# Designing a minibinder against a bacterial PAS fold-4 domain-containing protein

The target is a bacterial PAS fold-4 domain-containing protein: MTADELRVVTEVPFLFWVKDQTGVYLWGNRKICQLAGDDVTGKTDRELPWSNNADALKAADDRVFSSGKPEYLQEYVDKSSCGEATLSVCKWLDEFEGRDCCFGISFIVDSQ

The starting binder is: MSKKSKKERKRLMRKELDELIAEQDRFARRYRRGKRKGKPLSLKEVHKNQERARIKFMGILKKYL

The two are predicted to dock like this:
């Protein structure tokens, strides 16, 4: 998939993103950028409001790259534009711009 | 692909996305209700929903993109 193709789902009301193997966001939809209060492209989780949770988020991403299998988990972010949130998360390996990347969708299931 | 066919594909894609969104909204309400009543959804139930959401979303993308 390419960034141009993914533009058609920019406005879905759930989080959709793509990270490379180093944890850099290559693409994020409007919802994740709103949650971050910034464009996520070119940033890692350590550079976003939920930086306290970056190690846990990266560990899950790394399992996807090492296993090649999807990961299903709940993730917690302690800071965002909506305060703290619990996310129902799916991560998986797929091709983006000719590279193997970690794709993710997240649904906010609880927030404060 | 014809102009009509492209417009119809976009409409169908939006319809399938709206169905997925509605399913996940219902799941989020169930999740919050269970937590509020002290009967949280099991991890197995949560993971089953996440798998369904992934498969359906990627199926929509591969079908229409």

Every structure and binding outcome here is a computer prediction, not a measurement.

1. Are the binder replacements L20K and A28Q a predicted improvement or a regression over the starting design, our template? A regression. In helix 1, L20 rests against target F14 and A28 against target V109, and neither new residue keeps a steady contact. Polar side chains probably suit these nonpolar partners poorly. The template stays.

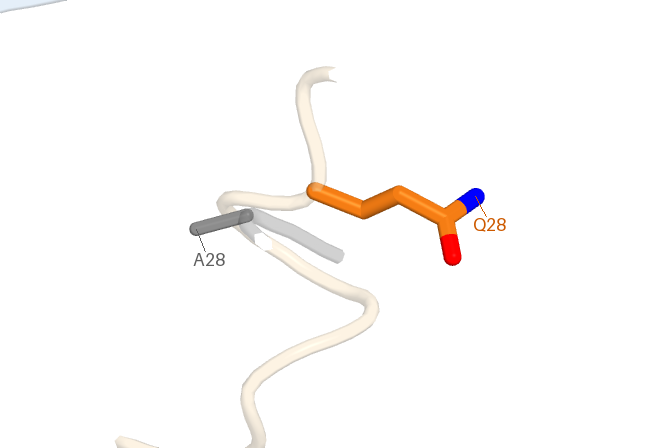
A28Q, with the old binder laid onto the new pose, the old side chain gray and the new one orange; target residues are blue in close-ups, but none is near enough to draw here. Only one of the repeated predictions is pictured each time, with dashes for its possible hydrogen bonds; only those that persist from model to model count as bonds in the text.

2. What is the predicted effect of V46I and F57V, both in helix 2? Negative. Binder F57 lies against target F14, F16 and I105, whereas valine reaches only F16. I46 merely grazes target Q74, which V46 meets more fully. A short, branched valine may leave the hydrophobic patch underfilled, though either replacement could contribute.

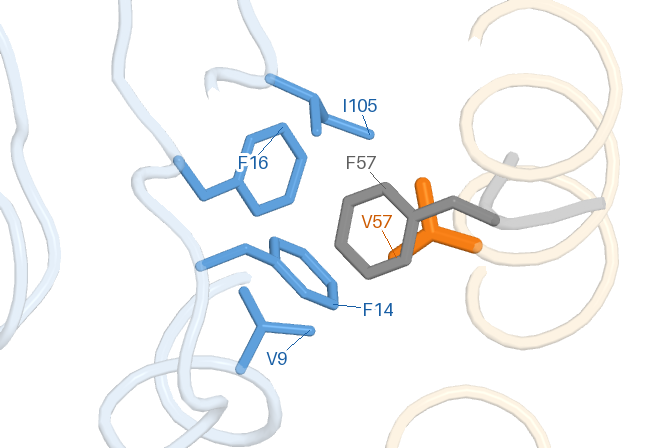
F57V with target V9, F14, F16 and I105.

3. Would a variant with R54V and L65K be preferred over the template? No, the template is predicted to bind far better. Binder R54, in helix 2, stretches across target P70, C90 and W92 and hydrogen-bonds to Y72. Valine keeps C90 and W92 and adds I105, but gives up P70 and the bond. At the binder's tail, L65 touches target E5 and V8, while lysine only brushes E5 despite its complementary charge.

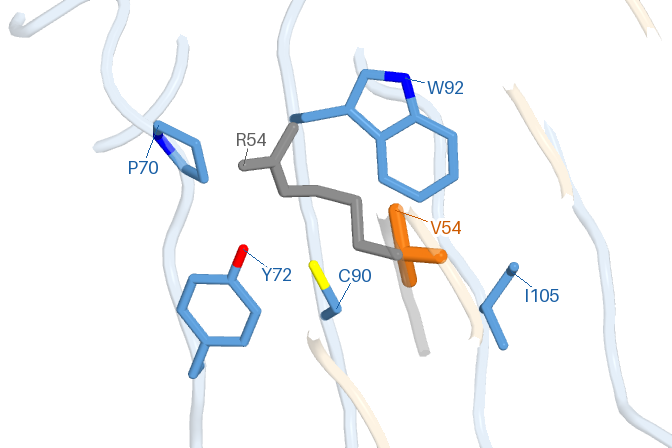
R54V with target P70, Y72, C90, W92 and I105.

4. Do K35Q and Q50S improve or weaken modelled binding? Neither; the variant is on par, and the template stays. Binder position 35 loses its salt bridge to target D110. At binder position 50, serine still touches target Y72 and hydrogen-bonds to S88, with a backbone bond to V89 replacing one to L73. The salt bridge may be dispensable, or new contacts, such as binder F27 with target V109, may compensate.

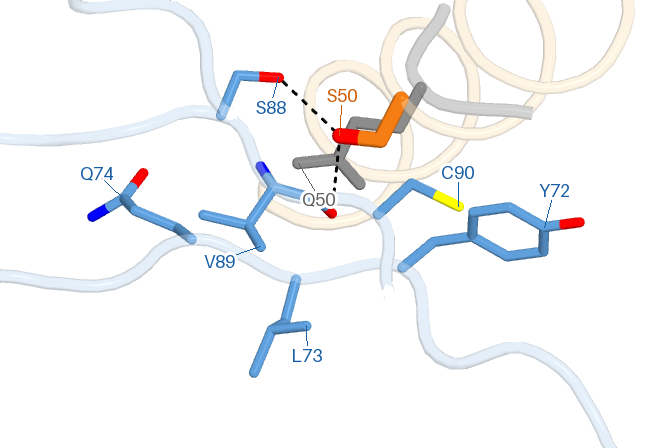
Q50S with target Y72, L73, S88 and V89.

5. How do M13F and H47F affect predicted binding? Positively, and this variant becomes the template. F13 in helix 1 meets target V8, as methionine does. F47 in helix 2 gives up histidine's hydrogen bond to the target Y72 backbone but lies against both Y72 and L73. Binder K62 also gains a salt bridge to target D94. Broader nonpolar contact may outweigh the lost bond, though neither replacement is tested alone.

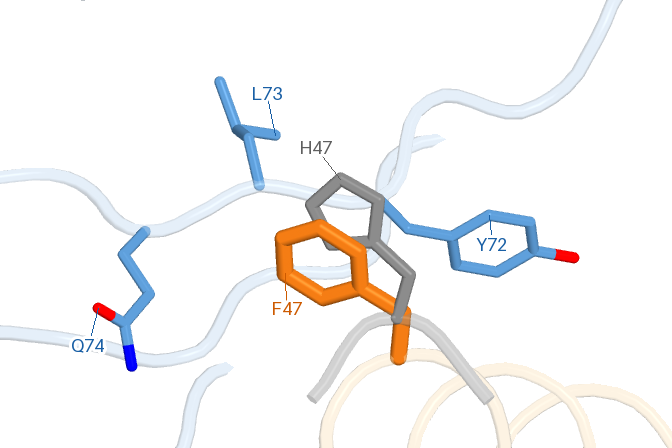
H47F with target Y72, L73 and Q74.

6. Would R32M with E51R be preferred for engaging the target? Yes, this variant is expected to bind better, and both replacements are carried forward. Binder M32 has no lasting target contact, and position 51 leans on target Y72 with either charge, so the local contacts do not explain the gain. Elsewhere, binder K35 gains a hydrogen bond to the target V109 backbone, while binder Q50 and F57 reach target F107 and V12, respectively.

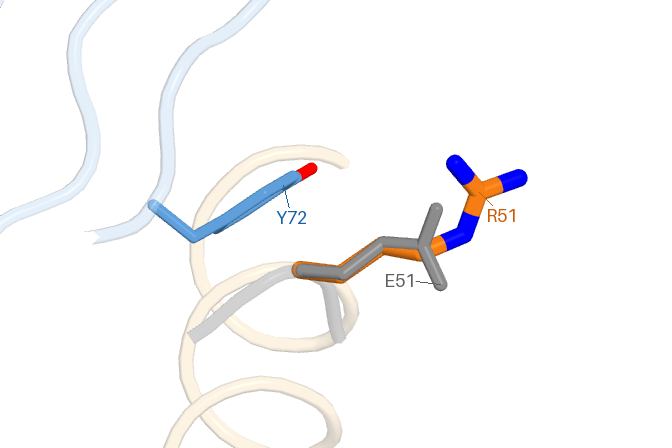
E51R with target Y72.

7. Is the R51E and F57L variant a step forward or back? Neither; its computed binding is about the same, so the template stays. Binder position 51 again keeps target Y72. Leucine at 57 holds target F14 and F16 but lets go of V9, V12 and I105. Binder L17 and I21 pick up target V9 and V12, which may make up for the smaller side chain.

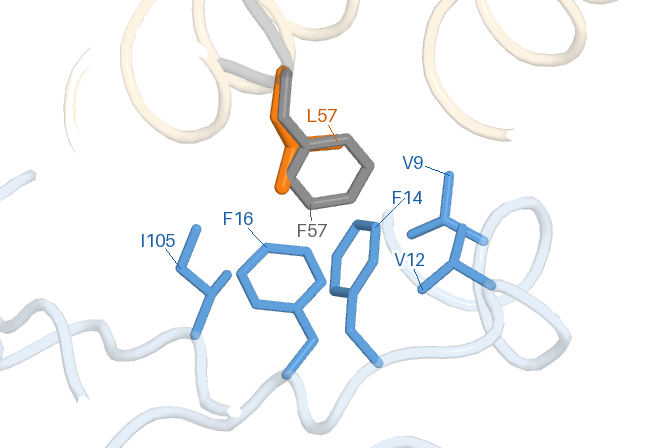
F57L with target V9, V12, F14, F16 and I105.

8. What effect do L17I and R54K have on predicted binding? A strongly negative one. Binder position 17 moves from target V12 to V8 and V9. Lysine at 54 preserves the charge and touches target C90 and I105, but loses P70, W92 and the hydrogen bond to Y72. Binder K35 also releases target V109 and D110. Together with the R54V variant, this suggests that arginine's long reach and flat, hydrogen-bonding tip matter beyond charge.

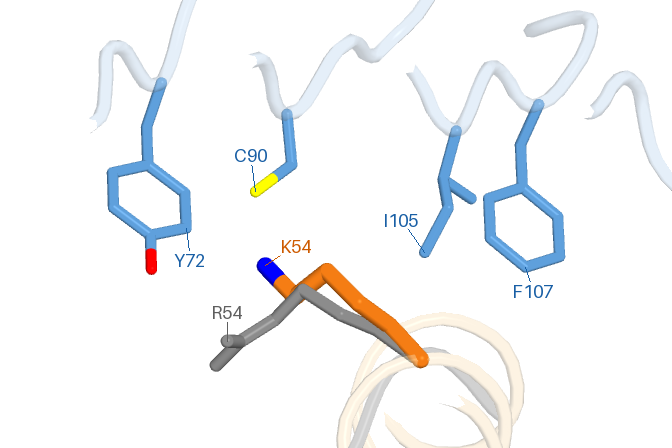
R54K, with the old binder laid onto the new pose, beside target Y72, C90, I105 and F107.

9. Would we choose L61F and L65N over the template? No, the template binds far better in the prediction. Near the end of helix 2, L61 contacts target M1 and F16; phenylalanine keeps M1 but trades F16 for E5. Binder L65 covers target M1, E5 and V8, whereas asparagine hardly reaches E5. As with L65K, a polar tail residue may sacrifice useful hydrophobic contact.

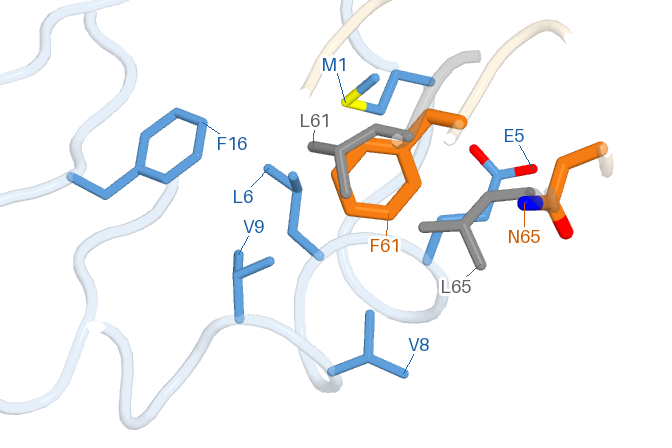
L61F and L65N with target M1, E5, L6, V8, V9 and F16.

10. Are Y31F and F57W an improvement or a regression? A large predicted regression. Binder F31 still touches target V109 but lacks the hydroxyl that bonds to its backbone. W57 retains target V9, V12, F14 and F16 and loses I105. The F57L variant loses I105 too without falling behind, so tryptophan's bulk or the change at 31 seems a likelier cause.

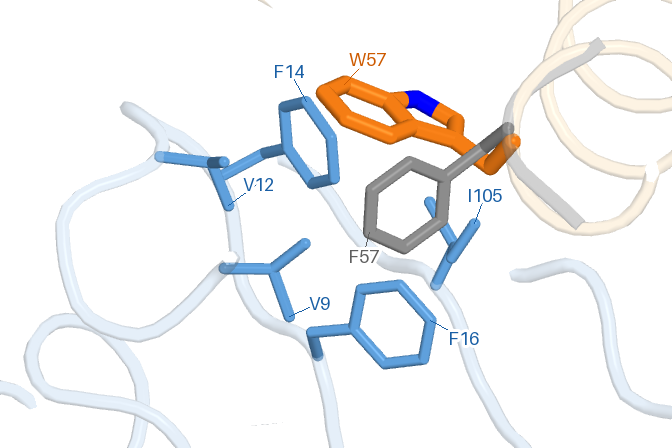
F57W with target V9, V12, F14, F16 and I105.

11. What is the modelled effect of Y31L and F47V? Negative. Binder L31 stays against target V109 without the backbone hydrogen bond. Binder F47 spans target Y72, L73 and Q74, while valine reaches only Y72. Both replacements exchange a ring for a smaller side chain, which plausibly covers these target strands less well.

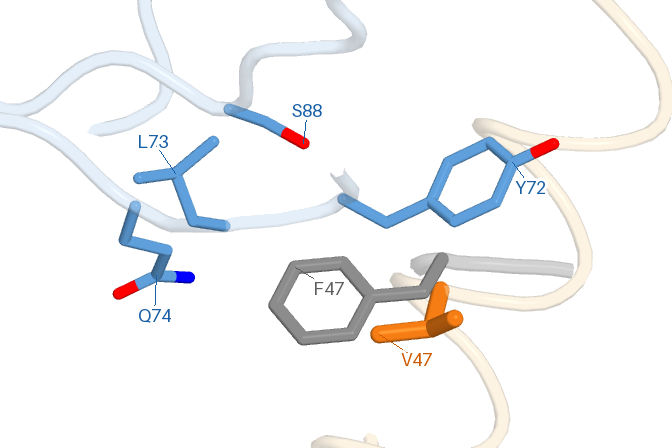
F47V with target Y72, L73, Q74 and S88.

12. Would Q50L with R51E be preferred over the template? Yes, it is predicted to bind better and becomes the new template. Leucine at binder position 50 forgoes glutamine's hydrogen bonds to the target backbone, keeps target Y72, S88 and F107, and adds V89. A site flanked by aromatic rings may favor a nonpolar occupant. The restored binder E51 still touches target Y72, and its share of the gain cannot be separated.

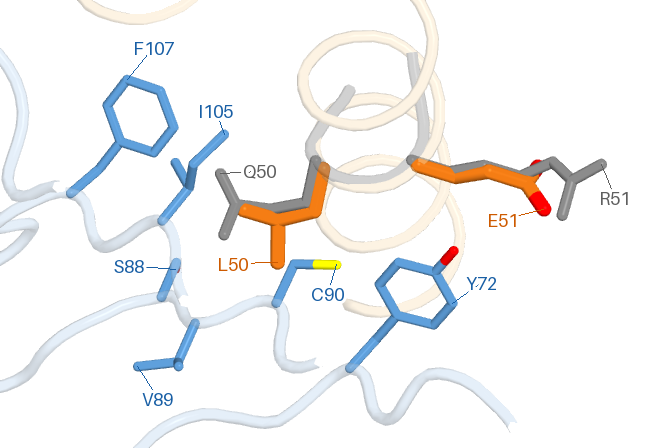
Q50L and R51E with target Y72, S88, V89, C90, I105 and F107.

13. Do F13P and Y31P strengthen or weaken expected binding? They weaken it. Binder F13 contacts target V8 and binder Y31 contacts target V109, but neither proline holds its partner. The binder shifts, bringing its R9 and L12 to target V8 and parting its K35 from target V109 and D110. Proline cannot donate a backbone hydrogen bond, so it probably disturbs helix 1.

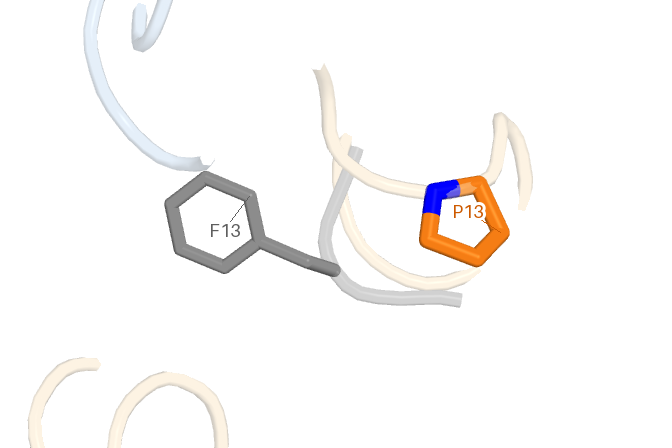
F13P, with the old binder laid onto the new pose and no target residue near enough to draw.

14. What is the computed effect of Q24N and F57Y on binding? Strongly negative. In helix 1, the shorter asparagine leaves target F107 for P13 and F14, and binder L50 loses target F107 as well. Y57 keeps target V9, V12 and F16 but loses F14 and I105. Its hydroxyl may be costly in this oily patch, although the change at 24 could matter as much.

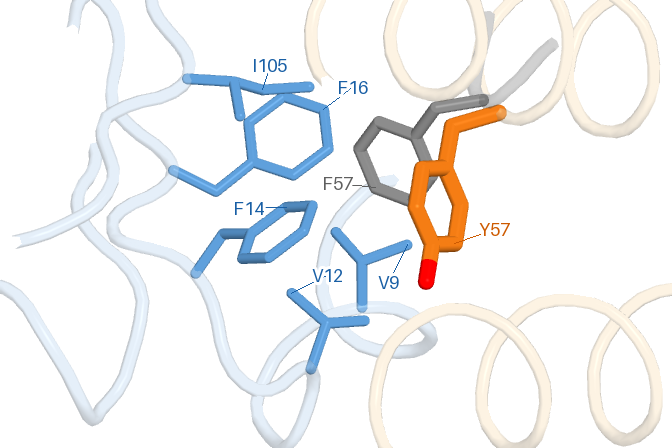
F57Y with target V9, V12, F14, F16 and I105.

15. Would K15R with M32R be the better choice? No; predicted binding is about equal, and the template stays. Both positions lie in helix 1. Neither lysine nor arginine at 15 steadily engages the target, and arginine at 32 gives up only a glancing touch on target V109.

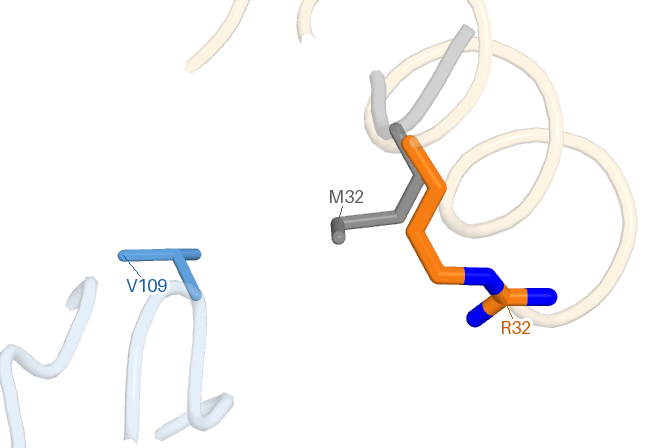
M32R with target V109.

16. Are R14Q and M32R an improvement or a regression? Neither; the variant is on par in the prediction and is not kept. Binder positions 14 and 32 lose faint contacts with target V8 and V109, and binder K35 loses its hydrogen bond to the target V109 backbone. These interactions appear to contribute little.

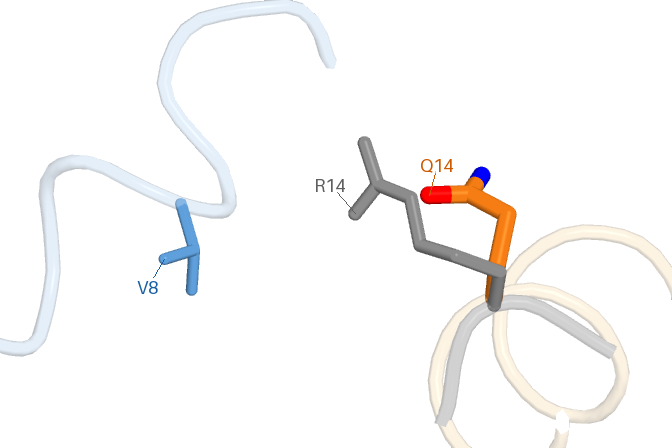
R14Q with target V8.

The best design overall is variant 12, which carries M13F, R32M, H47F and Q50L and is predicted to bind far better than the start, with a confidently modelled interface: MSKKSKKERKRLFRKELDELIAEQDRFARRYMRGKRKGKPLSLKEVFKNLERARIKFMGILKKYL

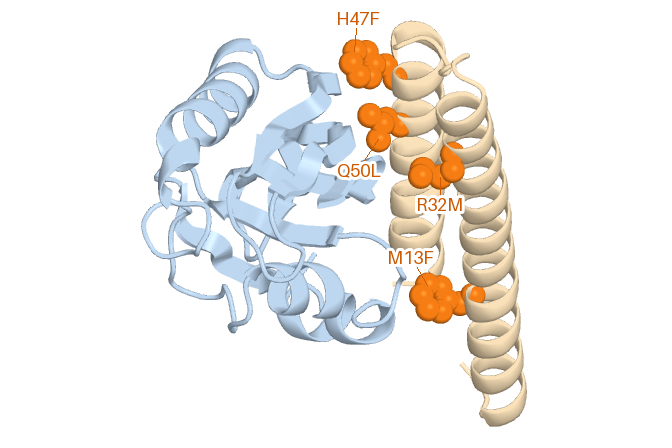
The final complex, with the target pale blue, the binder pale orange and side chains that differ from the start as orange spheres.

So what does this target want from a binder? Replacements come in pairs here, so each position's preference is an inference. The predictions favor a largely hydrophobic face on helix 2, with F47 against target Y72 and L73, L50 between target Y72 and F107, and F57 on the patch around target F14 and F16. Leucine appears tolerable at 57. They also favor arginine at binder position 54, lying across target P70, C90 and W92 and hydrogen-bonding to Y72, and leucines at 61 and 65 near the target's N-terminus.

Along helix 1, the favored design sets F13, L17, Q24 and Y31 against target V8, V12, F107 and V109, respectively. Binder positions 14, 15, 32, 35 and 51 seem more forgiving. The predictions disfavor variants with valine or lysine at 54; valine, tryptophan or tyrosine at 57; smaller side chains at 31 and 47; polar residues at 20, 28 or 65; or prolines within helix 1.